# Shaping a minibinder for a Serratia gp18 domain protein

Our target is a Serratia protein annotated as containing a cyanophage baseplate Pam3 plug gp18 domain. The site lies near the start of its chain, on strands and neighbouring loops, and a 64-residue minibinder meets it with a strand, a loop and a helix.

Target sequence: MIQNIPLEKLPNQSLTIRLQDHRYEIELKTISDDLMSISITRDNINLIRGIRCVPQMFFLPKHLEMGLGNFYFLTVNDEYPNCQKFGSDHVLYYSDEV

Starting binder: GKVPVEIIARDGLIGMRQTIDLDASPEAIKSKLNVAKQFAEINFPDEEDREEGVNYIDELLSLV

Folding the sequences together gives this model.
């Protein structure tokens, strides 16, 4: 199953979502004009903090993902995620499929 | 004040929780509510769960 995670067009935001009965807290921050960072907590355990948002790559390495699913951005033209393009051209996904 | 708003499918496997700042602008409040509405529309697999979630958020939007 793949979930489209809607985001506000804000340079800094956090969301709390439940996916596959696990609670995730996701924080997105703008670091510079062309770079955002992502932090992911699952069930109150910090998995990653301040990782560069690179498109088309899963954010959680296998030893942190633990078969529970992963997150990635897809963007038009492989652009780095930008908050002003959230909602259509830049989309955050969750997948429980490898 | 800050008030939680949560939508969750009946099986408990999928949902979203928003913290609404009642002192924020109407536009900021509506933006967060619309994200929750979109989450249900896109991701809830059951039609009744989608309708219930969307209707709940629409009721909240009408109060802003």
């Amino acid at each position: 199953m793949i979930q489209n995670i809607p985001l506000e067009k804000l340079p800094n935001q956090s969301l709390t979502i439940r996916l596959q009965d696990h609670r995730y807290e996701i924080e997105l921050k703008t670091i510079s004009d062309d770079l955002m960072s992502i932090s992911i907590t699952r069930d109150n355990i910090n998995l990653i903090r301040g990782i560069r948002c690179v498109p088309q790559m899963f954010f959680l390495p296998k030893h942190l993902e633990m078969g529970l699913g992963n997150f990635y951005f897809l963007t038009v033209n492989d652009e780095y995620p930008n908050c002003q393009k959230f909602g259509s051209d830049h989309v955050l996904y969750y997948s429980d499929e490898v | 004040g800050k008030v939680p708003v949560e939508i969750i499918a009946r099986d408990g496997l999928i949902g979203m929780r928003q913290t609404i700042d009642l002192d924020a602008s109407p536009e900021a409040i509506k933006s967060k509510l619309n994200v929750a509405k979109q989450f249900a529309e896109i991701n809830f697999p059951d039609e009744e769960d989608r309708e219930e979630g969307v209707n709940y958020i629409d009721e909240l939007l009408s109060l802003v």

Every structure and outcome here is a model's prediction, plausible but untested by experiment. Each variant is made from, and compared with, the best design so far. Edited residues are always the binder's, and the residues they touch are the target's.

## 1. Arg17 to Glu, Gln38 to Glu, Asn43 to Phe

Arg17 pairs backbones with Thr16 and sits near the like-charged Arg23. On the helix, Gln38 touches Pro6, while Asn43 touches Gln3 and hydrogen-bonds to Asn4's backbone.

This variant ranks higher, and we keep all three edits. Glu17 forms a salt bridge with Arg23, Glu38 still touches Pro6, and Phe43 covers Gln3, Asn4, Ile5 and Leu19. Charge pairing and broader packing may both contribute.

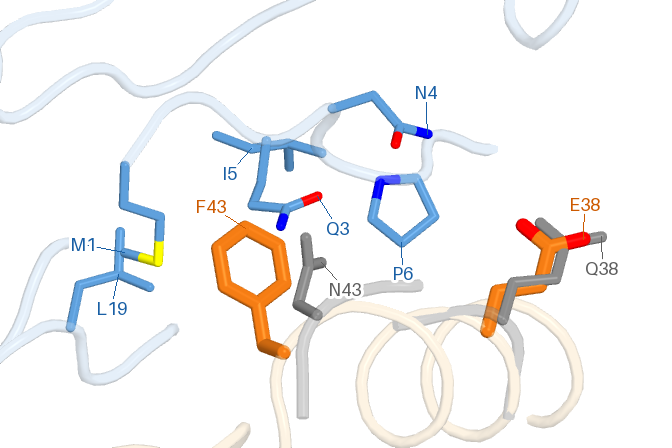
Asn43 to Phe and Gln38 to Glu near Gln3, Ile5, Pro6 and Leu19, with old side chains gray, new ones orange and target residues blue. Dashes in these pictures mark polar contacts in a single prediction; the text goes by what most predictions agree on, which may be fewer bonds.

## 2. Met16 to Phe

Met16, on the pairing strand, rests against Ile17. With Phe there, the design ranks far lower. The ring adds contact with Leu15, but the binder's Phe39 loses Leu19 and its Lys32 loses a backbone hydrogen bond to Glu8. Perhaps the rigid ring displaces the helix.

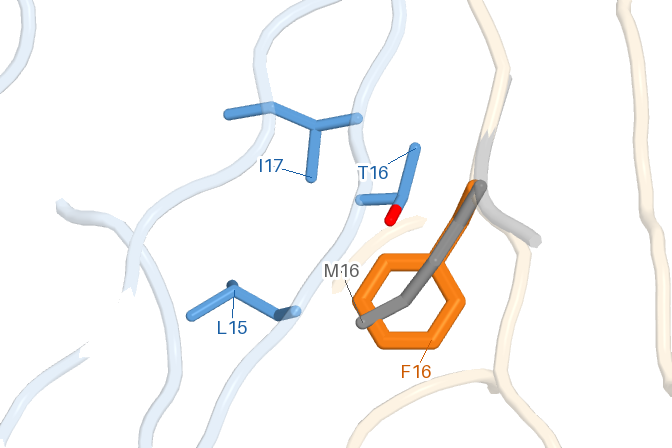
Met16 to Phe beside Leu15 and Ile17.

## 3. Leu13 to Ile

Leu13, in the loop, makes backbone hydrogen bonds with Gln20 and Asp21 and leans on Asp21. Ile ranks about level, so Leu stays. It adds contact with Gln20 and preserves the backbone bonds, which may matter more than its shape.

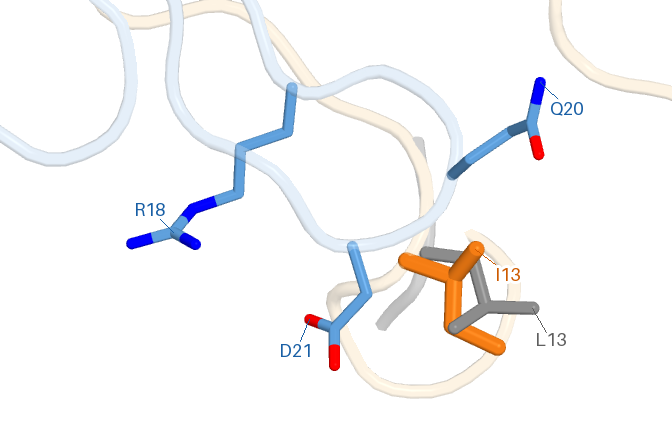
Leu13 to Ile beside Gln20 and Asp21.

## 4. Lys32 to His, Phe39 to Val

Lys32 forms a salt bridge with Glu8, and Phe39 lies against Pro6, Ile17 and Leu19. The variant ranks far lower, with no reliable placement on the target. Weaker charge pairing, less hydrophobic bulk, or both could be responsible.

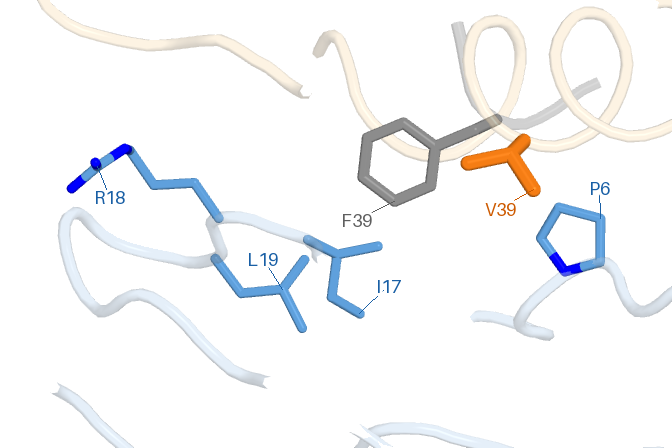
Phe39 to Val near Pro6, Ile17 and Leu19, overlaid on the earlier pose.

## 5. Glu17 to Gln, Lys32 to Asn

Glu17 pairs with Arg23, and Lys32 with Glu8. Together the edits rank far lower, and the binder's position becomes uncertain. Neutral amides cannot make either salt bridge, a likely cause.

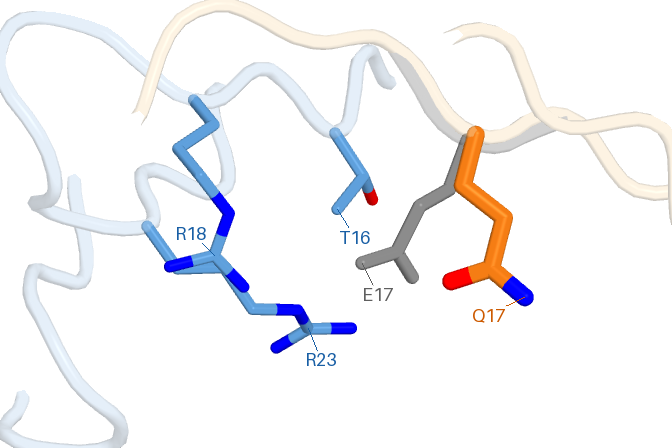
Glu17 to Gln near Thr16 and Arg23, overlaid on the earlier pose.

## 6. Ile8 to Lys, Ser31 to Ile

Ile8 only grazes Arg18, while Ser31 hydrogen-bonds to Glu8. This pair ranks far lower. Lys8 brings positive charge near Arg18, and Ile31 touches Glu8 without a hydroxyl to offer it. Either mismatch could hurt.

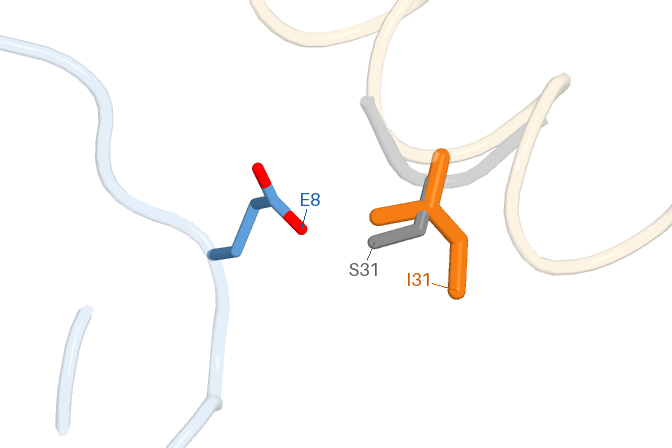
Ser31 to Ile beside Glu8.

## 7. Glu17 to His

Glu17 lies against Thr16 as well as pairing with Arg23. His alone ranks far lower, leaving the model unsure where the binder sits. That suggests the negative charge matters, though the ring may also fit poorly.

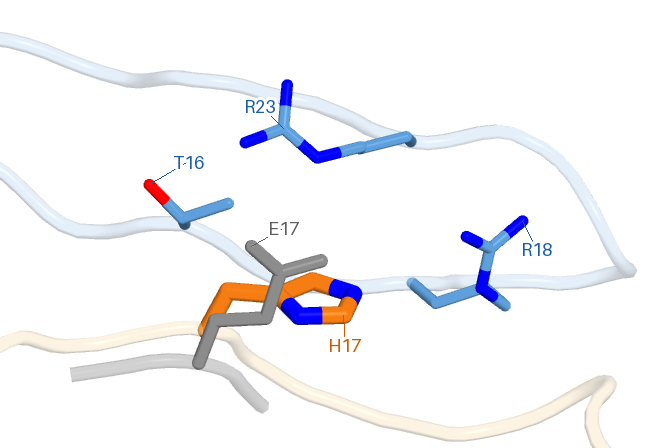
Glu17 to His near Thr16 and Arg23, overlaid on the earlier pose.

## 8. Ile14 to Pro, Glu17 to Asp, Glu38 to Lys

Ile14 brushes Arg18 and Gln20, Glu17 reaches Arg23, and Glu38 touches Pro6. We get a variant that ranks far lower and has no dependable pose. Proline may distort the strand, and Asp has a shorter reach, but no edit is isolated.

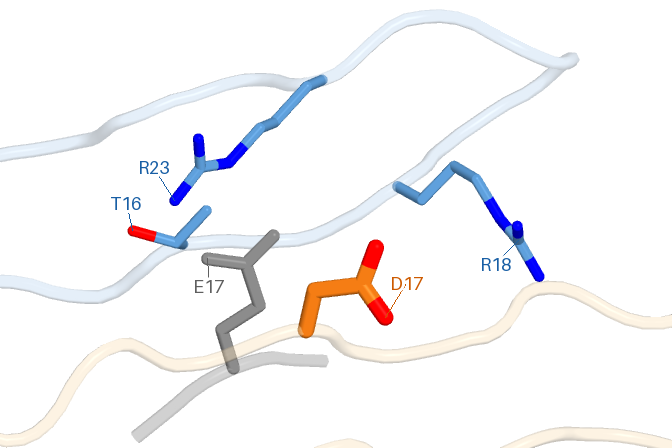
Glu17 to Asp near Thr16 and Arg23.

## 9. Gly15 to Arg, Lys32 to Asn, Phe43 to Leu

Gly15 pairs backbones with Arg18, Lys32 holds Glu8, and Phe43 spans Gln3 through Ile5, plus Leu19. The combination ranks far lower and cannot be placed with confidence. Crowding beside Arg18, the missing salt bridge and reduced packing are all candidates.

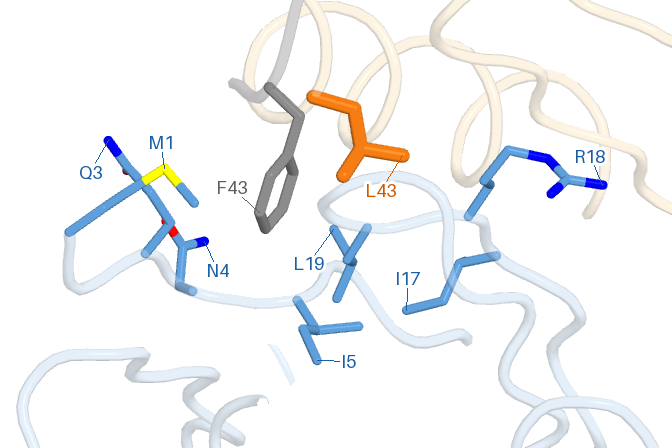
Phe43 to Leu near Gln3, Ile5 and Leu19, overlaid on the earlier pose.

## 10. Leu13 to Trp, Phe43 to Ser

Leu13 leans on Asp21, and Phe43 covers the patch around Ile5 and Leu19. The result ranks lower. Trp13 keeps the backbone bonds and shifts to Gln20, while Ser43 only hydrogen-bonds to Gln3. Uncovering the hydrophobic patch is a plausible cost.

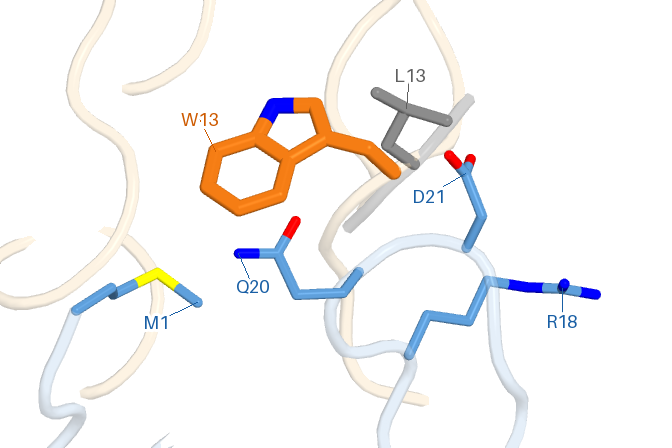
Leu13 to Trp beside Gln20 and Asp21.

## 11. Glu17 to Lys, Val35 to Lys, Phe43 to Val

Glu17 pairs with Arg23, Val35 touches Pro6 and Glu8, and Phe43 reaches Ile5 and Leu19. These edits rank far lower, and no trustworthy pose emerges. Lys17 would face a like charge, although the two helix edits may also cost packing.

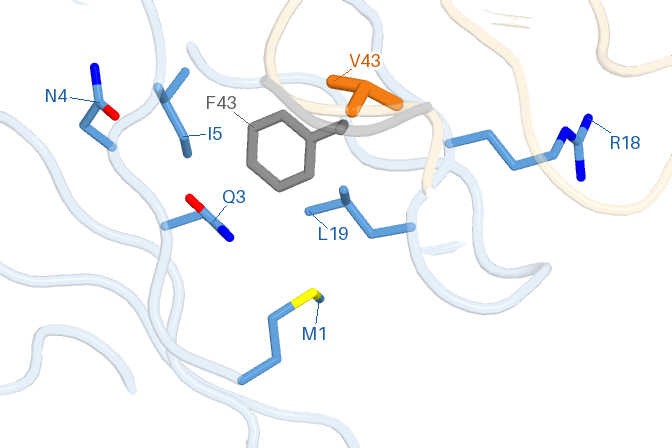
Phe43 to Val near Ile5 and Leu19, overlaid on the earlier pose.

## 12. Leu13 to Lys, Ile42 to Asn

Leu13 sits against Asp21, and Ile42 against Gln3 and Pro6. This variant ranks far higher and becomes the best design so far.

Asn42 hydrogen-bonds with Gln3 and Asn4, including Asn4's backbone, and the binder's Phe43 gains Tyr94. Lys13 keeps the backbone bonds and touches Asp21, though without a salt bridge. An amide seems well suited to the polar strand edge, but the two edits share the credit.

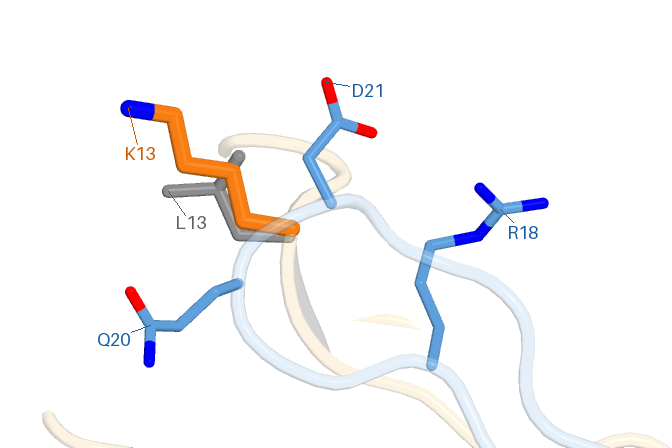
Leu13 to Lys beside Gln20 and Asp21.

## 13. Glu17 to Gln, Phe43 to Leu

Glu17 pairs with Arg23, and Phe43 now touches Met1, Gln3, Asn4, Ile5, Leu19 and Tyr94. Changing both ranks lower. Gln17 keeps Thr16 but loses the salt bridge, Leu43 reaches only Gln3, and the binder's Asn42 loses backbone bonds. Both ends of the interface appear to loosen.

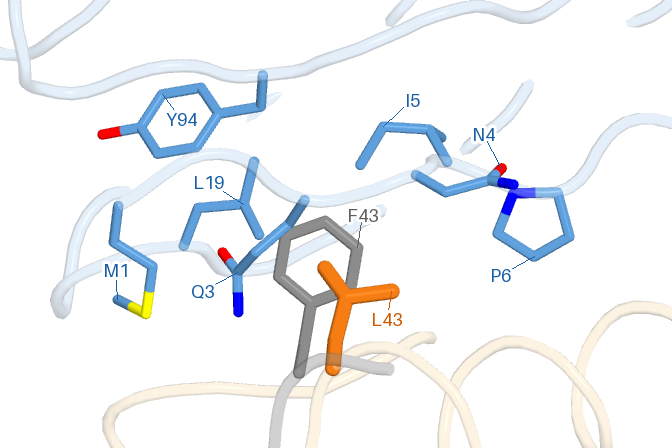
Phe43 to Leu near Gln3, Ile5, Leu19 and Tyr94.

## 14. Ile14 to Trp

Ile14 makes only glancing contact with Arg18 and Gln20. Trp ranks higher, and we carry it forward. Its broad ring lies against Met1, Leu19 and Gln20, and the binder's Lys13 gains Gln20 too. It probably covers surface that Ile left unused.

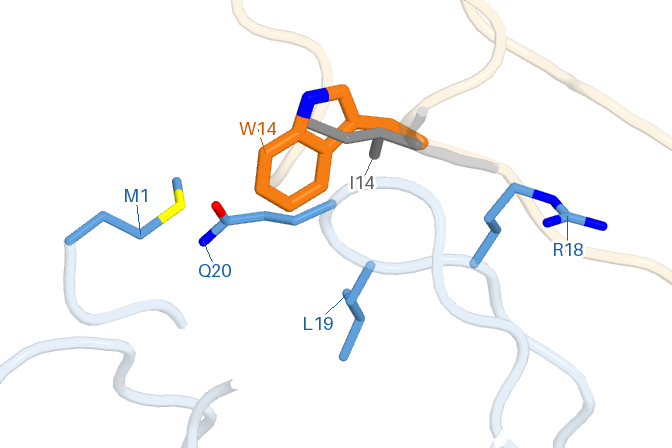
Ile14 to Trp beside Met1, Leu19 and Gln20.

## 15. Lys32 to His, Phe39 to Val

Lys32 still pairs with Glu8, and Phe39 still touches Pro6, Ile17 and Leu19. On this background the pair ranks lower, but retains a pose. His32 trades the salt bridge for hydrogen bonds, and Val39 falls short of Leu19. The edits kept since variant 4 may cushion those losses.

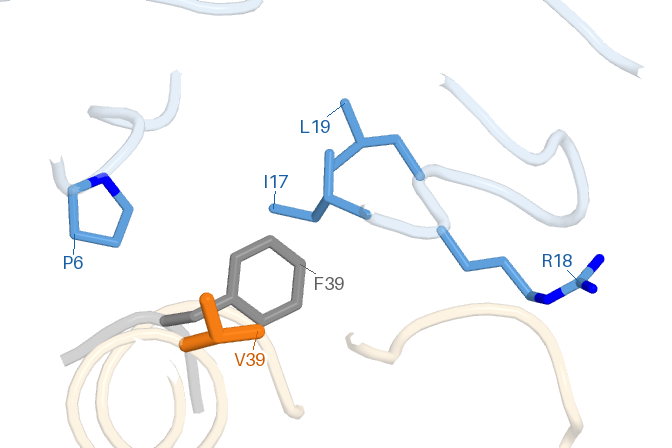
Phe39 to Val near Pro6, Ile17 and Leu19.

## 16. Gly15 to Phe, Glu17 to Tyr, Ser31 to His

Gly15 pairs with Arg18, Glu17 with Thr16 and Arg23, and Ser31 with Glu8. With three rings in their place, the design ranks far lower and its docking is uncertain. Crowding and the loss of Glu17's charge are possible reasons.

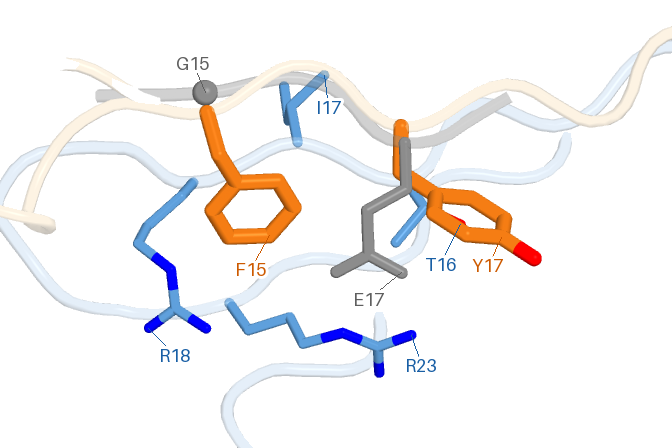
Gly15 to Phe and Glu17 to Tyr near Thr16, Arg18 and Arg23, overlaid on the earlier pose.

## 17. Phe43 to Met

Phe43 contacts Gln3, Asn4, Ile5, Leu19 and Tyr94. Met ranks lower, and touches only Gln3. This lone edit suggests that hydrophobicity is not enough: the patch seems to need a broad, flat ring.

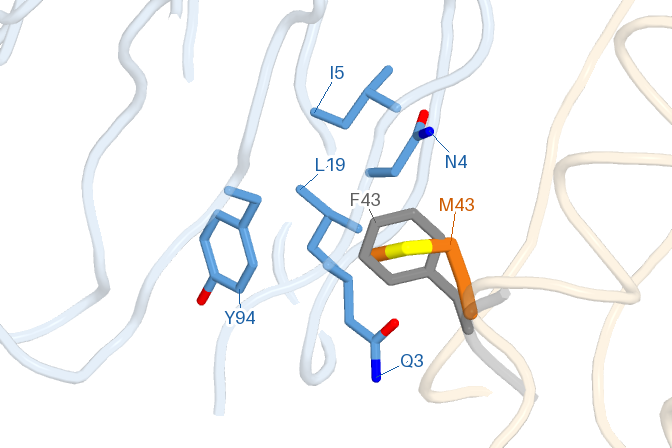
Phe43 to Met near Gln3, Ile5, Leu19 and Tyr94.

## 18. Lys13 to Asp, Phe43 to Thr

Lys13 lies against Gln20 and Asp21, while Phe43 spans the patch from Gln3 to Tyr94. The variant ranks lower. Asp13 keeps the backbone bonds but sets a negative charge beside Asp21, and Thr43 retains only Gln3. Repulsion and lost packing may both count.

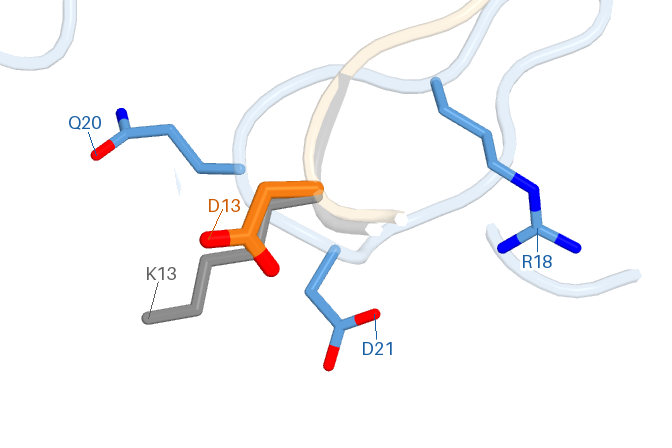
Lys13 to Asp beside Gln20 and Asp21.

## What this target wants

The overall best is variant 14, which ranks far higher than the start and has a confidently predicted interface. It carries Lys13, Trp14, Glu17, Glu38, Asn42 and Phe43.

Final binder: GKVPVEIIARDGKWGMEQTIDLDASPEAIKSKLNVAKEFAENFFPDEEDREEGVNYIDELLSLV

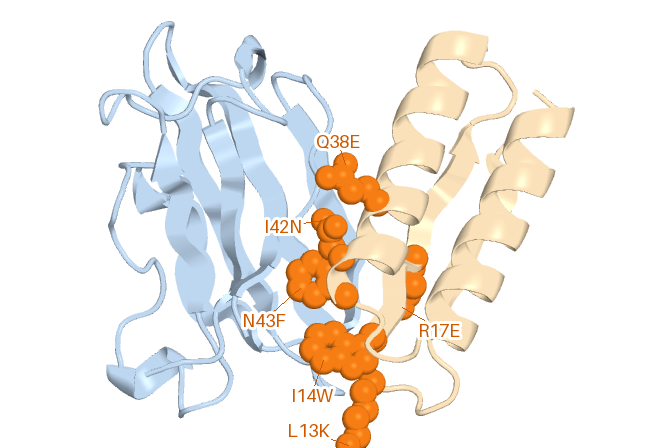
The final complex, with the target pale blue, the binder pale orange and side chains that differ from the start as orange spheres.

The predictions favor backbone pairing from binder positions 13, 15 and 17 to the target's Thr16 through Asp21. Along that stretch, they favor Trp14 over the target's Met1 and Leu19, flexible Met16 against its Ile17, and Glu17 opposite its Arg23. Gly15 and Lys13 are retained, though neither is tested alone.

On the helix, Phe43 is favored for the target's Ile5, Leu19 and Tyr94 patch. Combined edits also point to Phe39 over the target's Pro6 and Ile17, Asn42 beside its Gln3 and Asn4, and Ser31 and Lys32 facing its Glu8.

The predictions argue against Phe at binder position 16, smaller side chains at 43 and giving up Glu17. Less directly, they warn against like charges beside the target's Arg18, Asp21 and Arg23.